Reshaping a minibinder against a DUF1076 domain-containing protein

The starting design is a 91-residue minibinder of three helices, lying against a mostly helical surface of a DUF1076 domain-containing protein from Enterobacteriaceae. Every structure and outcome here is a computed picture of the interface, and none comes from an experiment.

Target sequence: MADSVENQLNGGNSFLDVFSTYMGQVISEFMHSNDNRIELLQRRLHSCSFLVNIEEMSYIDEALQCPITLAIPQRGVFLRNAEGSRVCSLYDEMALSRIINDGMHHPLSREPITLSMLVAREQCEFDCSIGHFTVRSDCYSV

Starting binder: SIRETFKELQKRADKLKKLVKEKKDLKAFIAWYKVWMKVLEIIKEEMKKTGIRNDRLYRKIDMLYSAASKQVEIAEKEEKEKKKKKKKKKK

Co-folded model of the target and the binder:
């Protein structure tokens, strides 16, 4: 039941205004959802971050390098290498925070960064048999 | 940034809306809807990339995109018919 475009042009200033109103609502809902996602990720990032103690971790120097900065971070956070991965890597907190703020994807897997990818220090341990950090409770993850 | 992209597209839509209102310009009408279709494409793509799961928002996007696409289709058909009538009258 579409009227002709010329009828809409003649009487239909309200059509353009209504469509614009709906577009404004969609943009607002998206921006709120995206801002909420970024805020939750930043909170999780901060809560999972820690001061890197090289003396406690000295035997794994190369594993301590952040994949973004290629340096050992002063303040780091563990990020799973992919969604659901047992294997994780140590990242510089500020570098990863910038990635999240800019809406960029995971540096290694290129998928979106999710809350479950950010892992608390106490849940990660270095696995000497594979030479990587791993998440201790992987057997209960689906 | 996506905020800057939306600001630029909004400005473009505002200019086109003035042409539609002032001149009943059919080409501006088509372009106006196409600007909004581009905004919807950007939002949908960004939601997929970032993993935002909001079914209601997806449905709103699809509904508005379909409505805009229909208006463009109708307007392009009328533009073609206008061209045919002009050719007939010149003869």
């Amino acid at each position: 039941m579409a009227d002709s475009v010329e009828n809409q042009l003649n009487g239909g200033n309200s059509f353009l205004d209504v469509f614009s109103t709906y577009m404004g609502q969609v943009i607002s809902e998206f921006m709120h959802s995206n801002d909420n996602r970024i805020e939750l990720l930043q909170r999780r990032l901060h809560s999972c971050s820690f001061l890197v103690n090289i003396e406690e971790m000295s035997y794994i120097d190369e594993a301590l390098q952040c994949p973004i900065t290629l340096a050992i971070p002063q303040r780091g956070v563990f990020l799973r290498n992919a969604e659901g991965s047992r294997v994780c890597s140590l990242y510089d907190e500020m570098a990863l925070s910038r990635i999240i703020n800019d809406g960029m994807h995971h540096p290694l897997s290129r998928e979106p960064i999710t809350l479950s990818m950010l892992v608390a220090r106490e849940q990660c341990e270095f696995d000497c048999s594979i030479g990587h950090f791993t998440v201790r409770s992987d057997c209960y993850s689906v | 940034s996506i905020r800057e992209t939306f600001k630029e597209l909004q400005k473009r839509a505002d200019k086109l809306k003035k042409l539609v209102k002032e001149k009943k310009d059919l080409k501006a009408f088509i372009a106006w809807y196409k600007v909004w279709m581009k905004v919807l494409e950007i939002i949908k793509e960004e939601m997929k990339k970032t993993g935002i799961r909001n079914d209601r928002l997806y449905r709103k996007i699809d509904m508005l995109y379909s409505a805009a696409s229909k208006q463009v289709e109708i307007a392009e058909k009328e533009e073609k018919e206008k061209k045919k009538k002009k050719k007939k009258k010149k003869k």

The binder's second helix follows a hydrophobic stripe on the target, formed by L16, F19, M23, I27 and F30, with the other two helices flanking it. Salt bridges reach the target's D17, E29 and D35. One end of the binder covers target V5 and L9, and the other reaches target R37 and H105. Each candidate is compared with the reference, the best design so far, which is initially the starting design. Mutations always name binder residues.

1. Does W36N make this a weaker binder in the model? Prediction: not weaker, just equivalent. In the middle of helix 2, the small, polar asparagine touches target F19 and M23 just as the tryptophan does. Binder I61 and L64 gain contacts with target V26 and M23, and binder K17 hydrogen-bonds to target S20, which may offset the lost bulk. The starting design remains the reference.

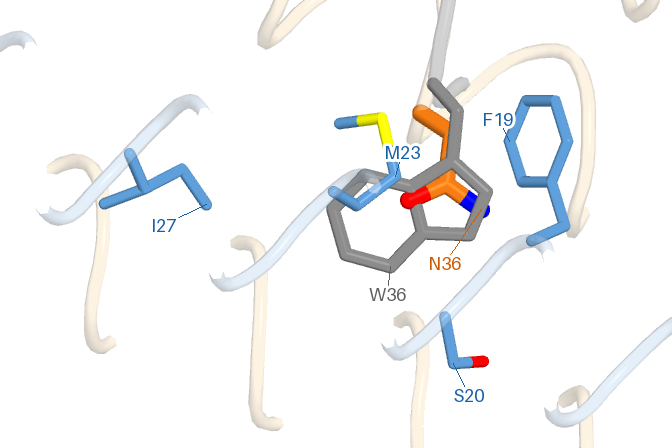
W36N is shown with target F19, S20, M23 and I27, with the old side chain gray, the new one orange and target residues blue, as in all the close-ups. Throughout, dashed lines are the polar contacts of just the one model drawn; the text counts only contacts that most of the models share.

2. Is predicted binding better after W32Y, or not? Prediction: not better; about the same. This helix 2 tryptophan rests on target L16 and F19. Tyrosine keeps L16 and loses F19, while hydrogen-bonding to S20 and the backbone of L16 and S20. Trading packing for polar contacts appears to come out even, and the reference stands.

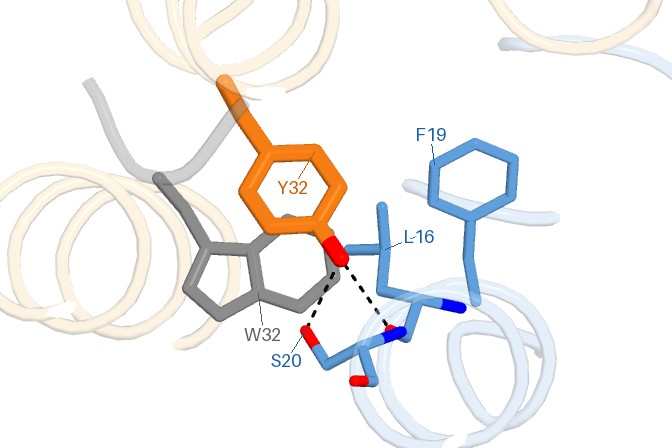
W32Y is shown with target L16, F19 and S20.

3. Does R56N turn this into a better or a worse binder, as modelled? Prediction: neither; it stays comparable. The arginine on helix 3 forms a salt bridge with target E29, whereas the short, neutral asparagine has no lasting hold on the target. Binder K60 also pairs with E29, so the bridge may be redundant. R56 stays.

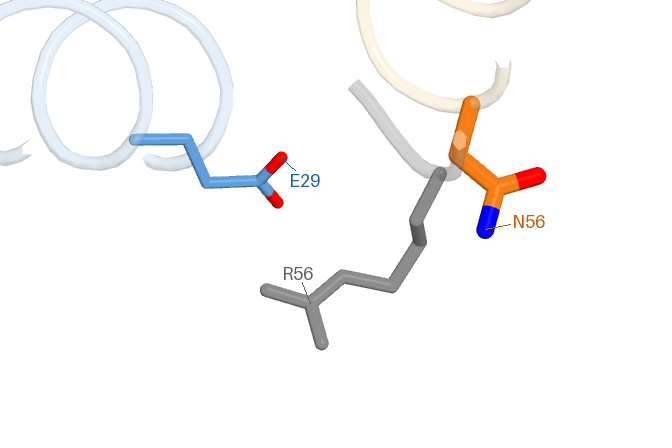
R56N is shown with target E29.

4. What does F6E/K21R/A75V do to the computed strength of the complex? Prediction: nothing notable. On helix 1, replacing F6 with glutamate gives up target F30 and M31, leaving only I27. R21 adds hydrogen bonds to target N13, which the lysine simply leans on, and a salt bridge to D17. On helix 3, V75 meets target V5 as alanine does, though binder F29 and I74 lose it. Gains may mask losses, and none of the three is kept.

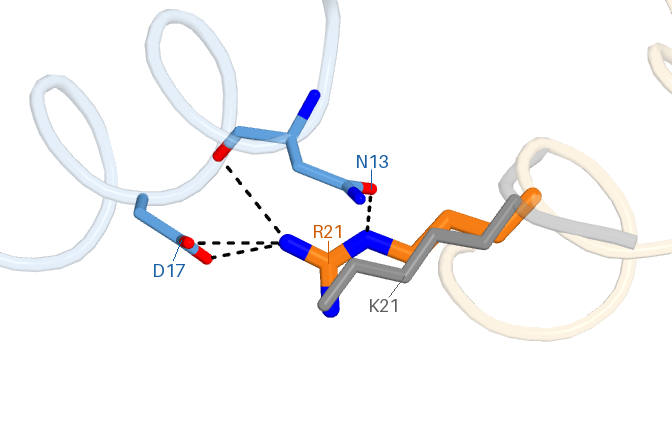
K21R is shown with target N13 and D17, with the old binder laid onto the new pose.

5. Is the binder expected to be weaker with F29V? Prediction: no, roughly equivalent. Early in helix 2, valine still reaches both of the phenylalanine's partners, target V5 and L9, and binder V20 joins in against L9. A smaller hydrophobic group seems sufficient for this patch, and the reference is unchanged.

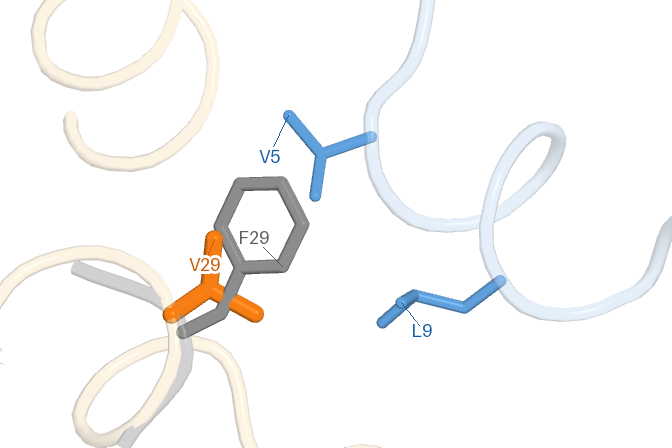
F29V is shown with target V5 and L9, with the old binder laid onto the new pose.

6. Does predicted binding improve after K17L/Y33F/E78V, or not? Prediction: it stays about level. On helix 1, L17 retains target L16 but cannot form the lysine's salt bridge with D17. On helix 2, F33 adds target F15 to the tyrosine's L16 and F19. On helix 3, V78 touches target A2 where the glutamate touches V5. This more hydrophobic set is not carried forward.

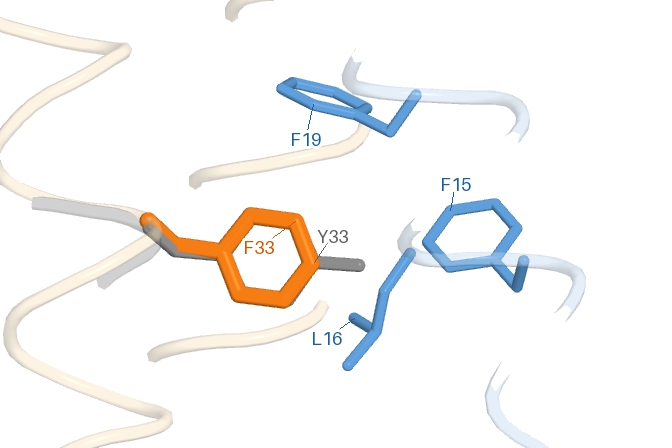
Y33F is shown with target F15, L16 and F19.

7. Would W36N/K49R/E78V give a better or a worse binder in the model? Prediction: neither; a comparable one. N36 again holds target F19 and M23, and V78 again shifts from V5 to A2. At the end of helix 2, K49 lies against target H105 with a backbone hydrogen bond. Arginine also packs and hydrogen-bonds there, and adds a bond to the backbone of target G103. The set brings no net gain, so the reference holds.

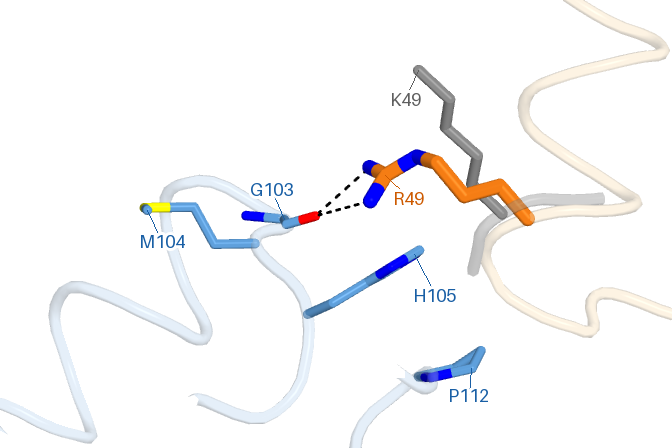
K49R is shown with target G103, M104, H105 and P112.

8. How does L26M affect the predicted strength of the complex? Prediction: hardly at all. At the start of helix 2, leucine only grazes target V5, while the longer, flexible methionine settles against it. Such a peripheral contact probably buries too little surface to matter. L26 stays.

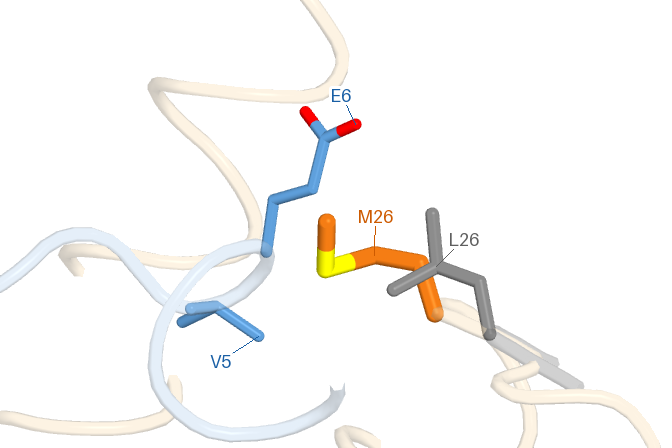
L26M is shown with target V5 and E6.

9. Might K49W weaken modelled binding? Prediction: no, it is much the same. Tryptophan preserves the lysine's packing and backbone hydrogen bond at target H105 and adds a bond to the backbone of G103. This loop apparently accepts a large neutral ring without rewarding it, and the mutation is set aside.

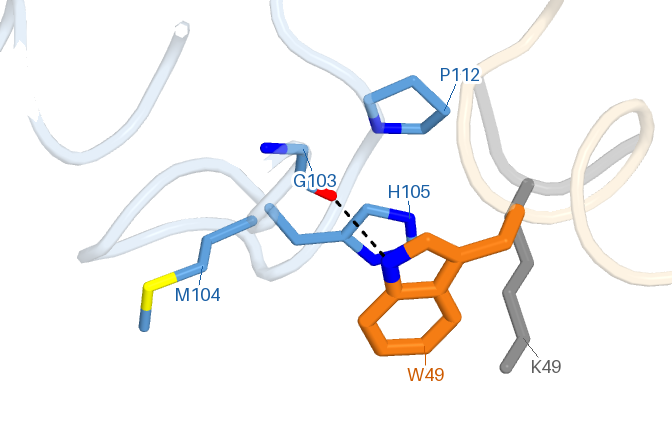
K49W is shown with target G103, M104, H105 and P112.

10. Is predicted binding better after W32Y/W36N/T50V, or not? Prediction: better, yes. All three lie on helix 2. Y32 and N36 keep the tryptophans' partners, target L16, F19 and M23. V50 retains the threonine's contact with target R37 and adds G103, with a methyl replacing a hydroxyl. Elsewhere, binder Q10, K17 and Y33 gain target I27, S20 and F15, while binder F29 and A75 lose L9 and V5. W32Y and W36N are each neutral alone, but T50V is never tested alone, so the credit belongs to the combination. This candidate becomes the reference.

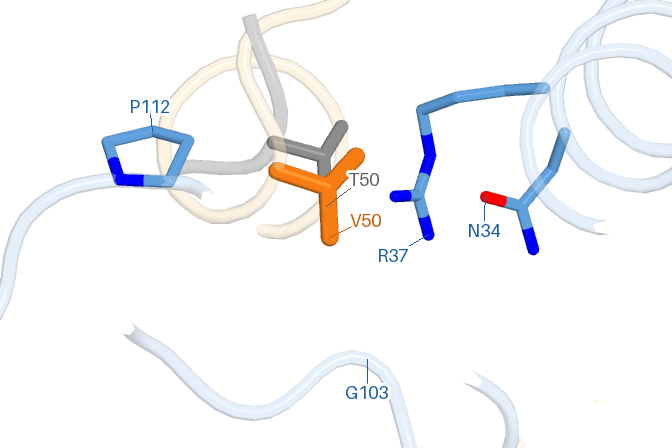
T50V is shown with target N34, R37, G103 and P112.

11. Does I42T make for a better or a worse binder, as computed? Prediction: neither; it remains comparable. Although position 42 is on helix 2, neither isoleucine nor threonine keeps in touch with the target, which probably explains why the added polarity matters so little. The reference keeps I42.

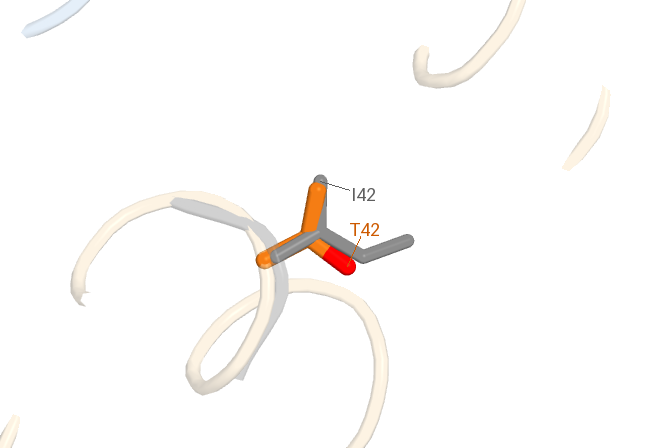
I42T is shown with no target residue close enough to be drawn.

12. What does E46Y do to the modelled strength of the complex? Prediction: it strengthens it. Late in helix 2, the glutamate touches only target F30. Tyrosine packs against F30, N34 and G103 and hydrogen-bonds to N34. A ring with a polar tip plausibly suits this boundary between hydrophobic and polar surface better than a charged carboxylate does. Nearby, binder K49 exchanges its backbone hydrogen bond with target H105 for a bond to the G103 backbone. Y46 joins the reference.

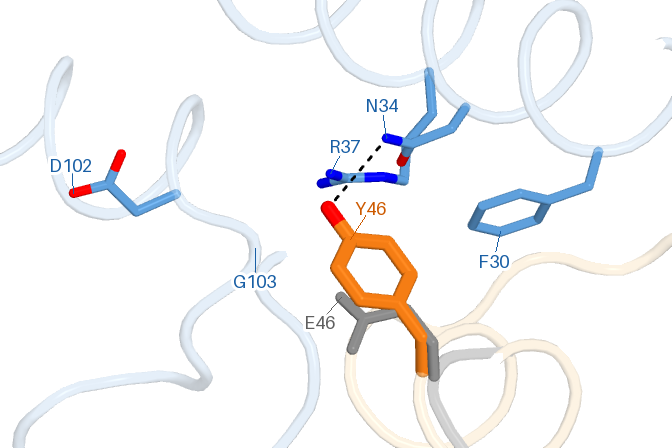
E46Y is shown with target F30, N34, R37, D102 and G103.

13. Does K24M/F29N/V39L leave a weaker binder in the model? Prediction: not weaker, just equivalent. In the loop after helix 1, M24 gives up the lysine's contact with target L9 and hydrogen bond to N10. On helix 2, N29 lets go of target V5 and Q8, and L39 keeps M23 but loses I27. Binder L26, I43 and Q71 also shed contacts, while binder K21 gains target L16. The contacts do not explain why so many losses cost so little. The reference stands.

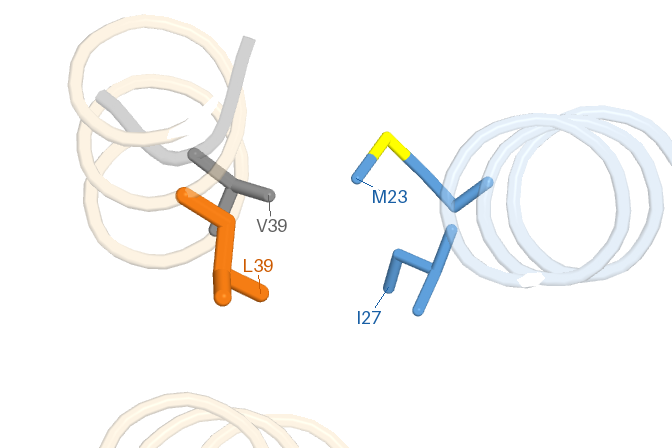
V39L is shown with target M23 and I27.

14. Is binding expected to be better after K17R, or not? Prediction: not better; essentially unchanged. This helix 1 lysine touches target L16, pairs with D17 and hydrogen-bonds to S20. Arginine keeps only L16, despite having the same charge. Those polar links seem to contribute little, and K17 stays.

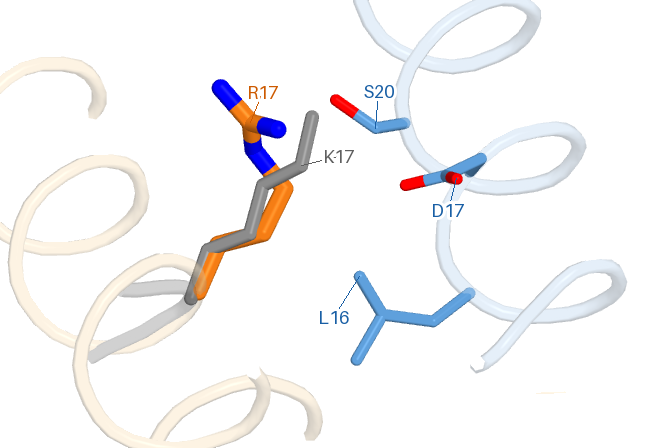
K17R is shown with target L16, D17 and S20.

15. Does K49R turn this into a better or a worse binder, as modelled? Prediction: a better binder. Both side chains pack against target H105 and hydrogen-bond to the G103 backbone, so the contacts alone do not account for the gain. Arginine's flat guanidinium group may fit the loop better now that Y46 and V50 are beside it. Candidate 7 includes the same mutation without benefit, but with different neighbours and two other changes. R49 enters the reference.

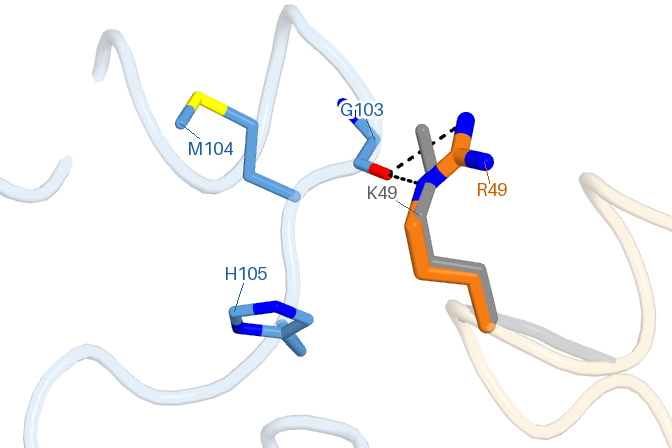
K49R is shown with target G103, M104 and H105.

16. What effect does K60R have on the predicted strength of the complex? Prediction: nothing notable. On helix 3, arginine retains the lysine's contact with target V26 and salt bridge to E29, packs less against E29, and adds a hydrogen bond to Q25. Binder N54 also bonds to E29. These extra polar links may be competing with water, and the reference keeps K60.

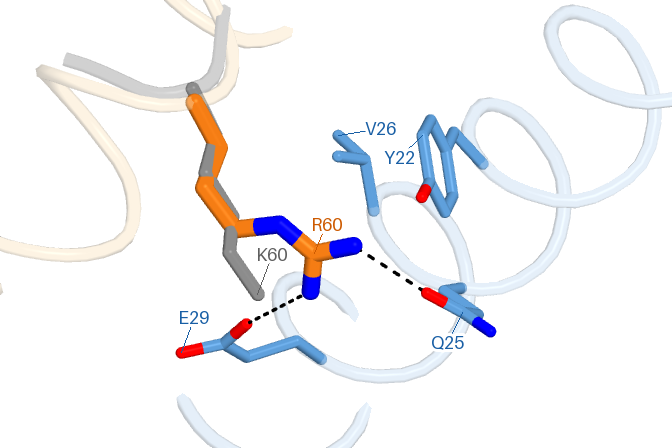
K60R is shown with target Y22, Q25, V26 and E29.

17. Is the binder expected to be weaker with Y33F? Prediction: no, about equivalent. Without the hydroxyl, this helix 2 ring still meets target F15 and F19 and adds L16. Binder A75 regains target V5, while binder F29 loses Q8. The hydroxyl appears dispensable, but removing it earns nothing, so Y33 stays.

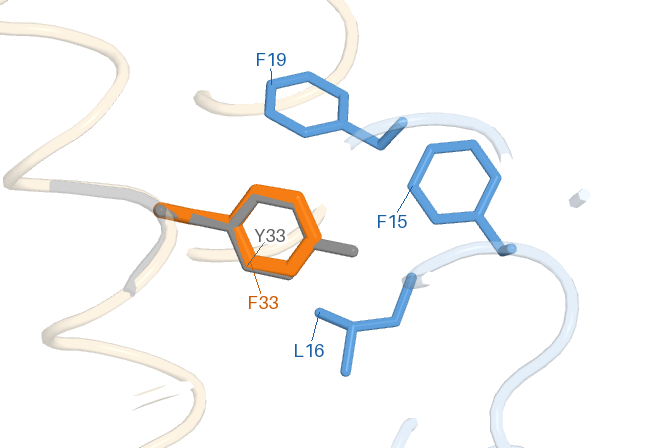
Y33F is shown with target F15, L16 and F19.

The best design overall is candidate 15, which carries W32Y/W36N/E46Y/K49R/T50V. It is predicted to be far better than the starting design, and its interface is modelled with confidence.

Final binder: SIRETFKELQKRADKLKKLVKEKKDLKAFIAYYKVNMKVLEIIKEYMKRVGIRNDRLYRKIDMLYSAASKQVEIAEKEEKEKKKKKKKKKK

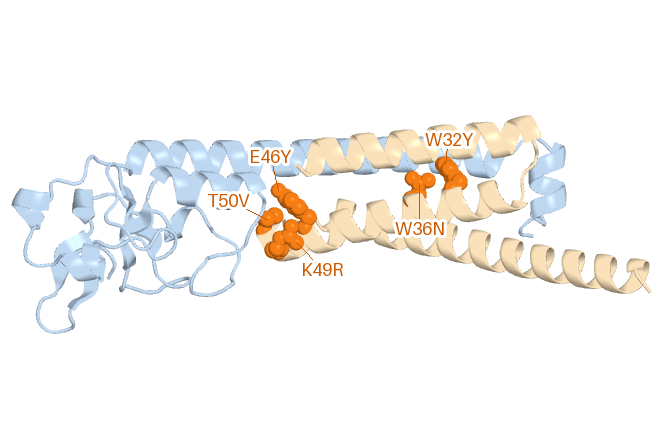
The whole final complex is shown with the target pale blue, the binder pale orange and the side chains that differ from the start as orange spheres.

The predictions favor a binder that covers the target's hydrophobic stripe and fits closely where it ends, beside N34, R37 and the G103 to H105 loop. Binder F6, V39, L40, I43, M47, L57 and L64 supply much of the nonpolar cover, though most are never mutated here. Aromatic rings at binder positions 32 and 33 suit target F15, L16 and F19, and position 36 can be as small as asparagine.

Every predicted improvement includes a mutation near the end of helix 2. The favored side chains there are tyrosine at 46, spanning target F30, N34 and G103; arginine at 49, against the loop; and valine at 50, supported only together with Y32 and N36.

No candidate is predicted to be plainly worse, so the things to avoid are mainly unproductive ones. The predictions favor replacing the glutamate at binder position 46, and give no reason to add hydrophobic contact around target V5 or more polar links to N13, D17 or E29. Throughout, an extra contact is a poor guide to a predicted gain.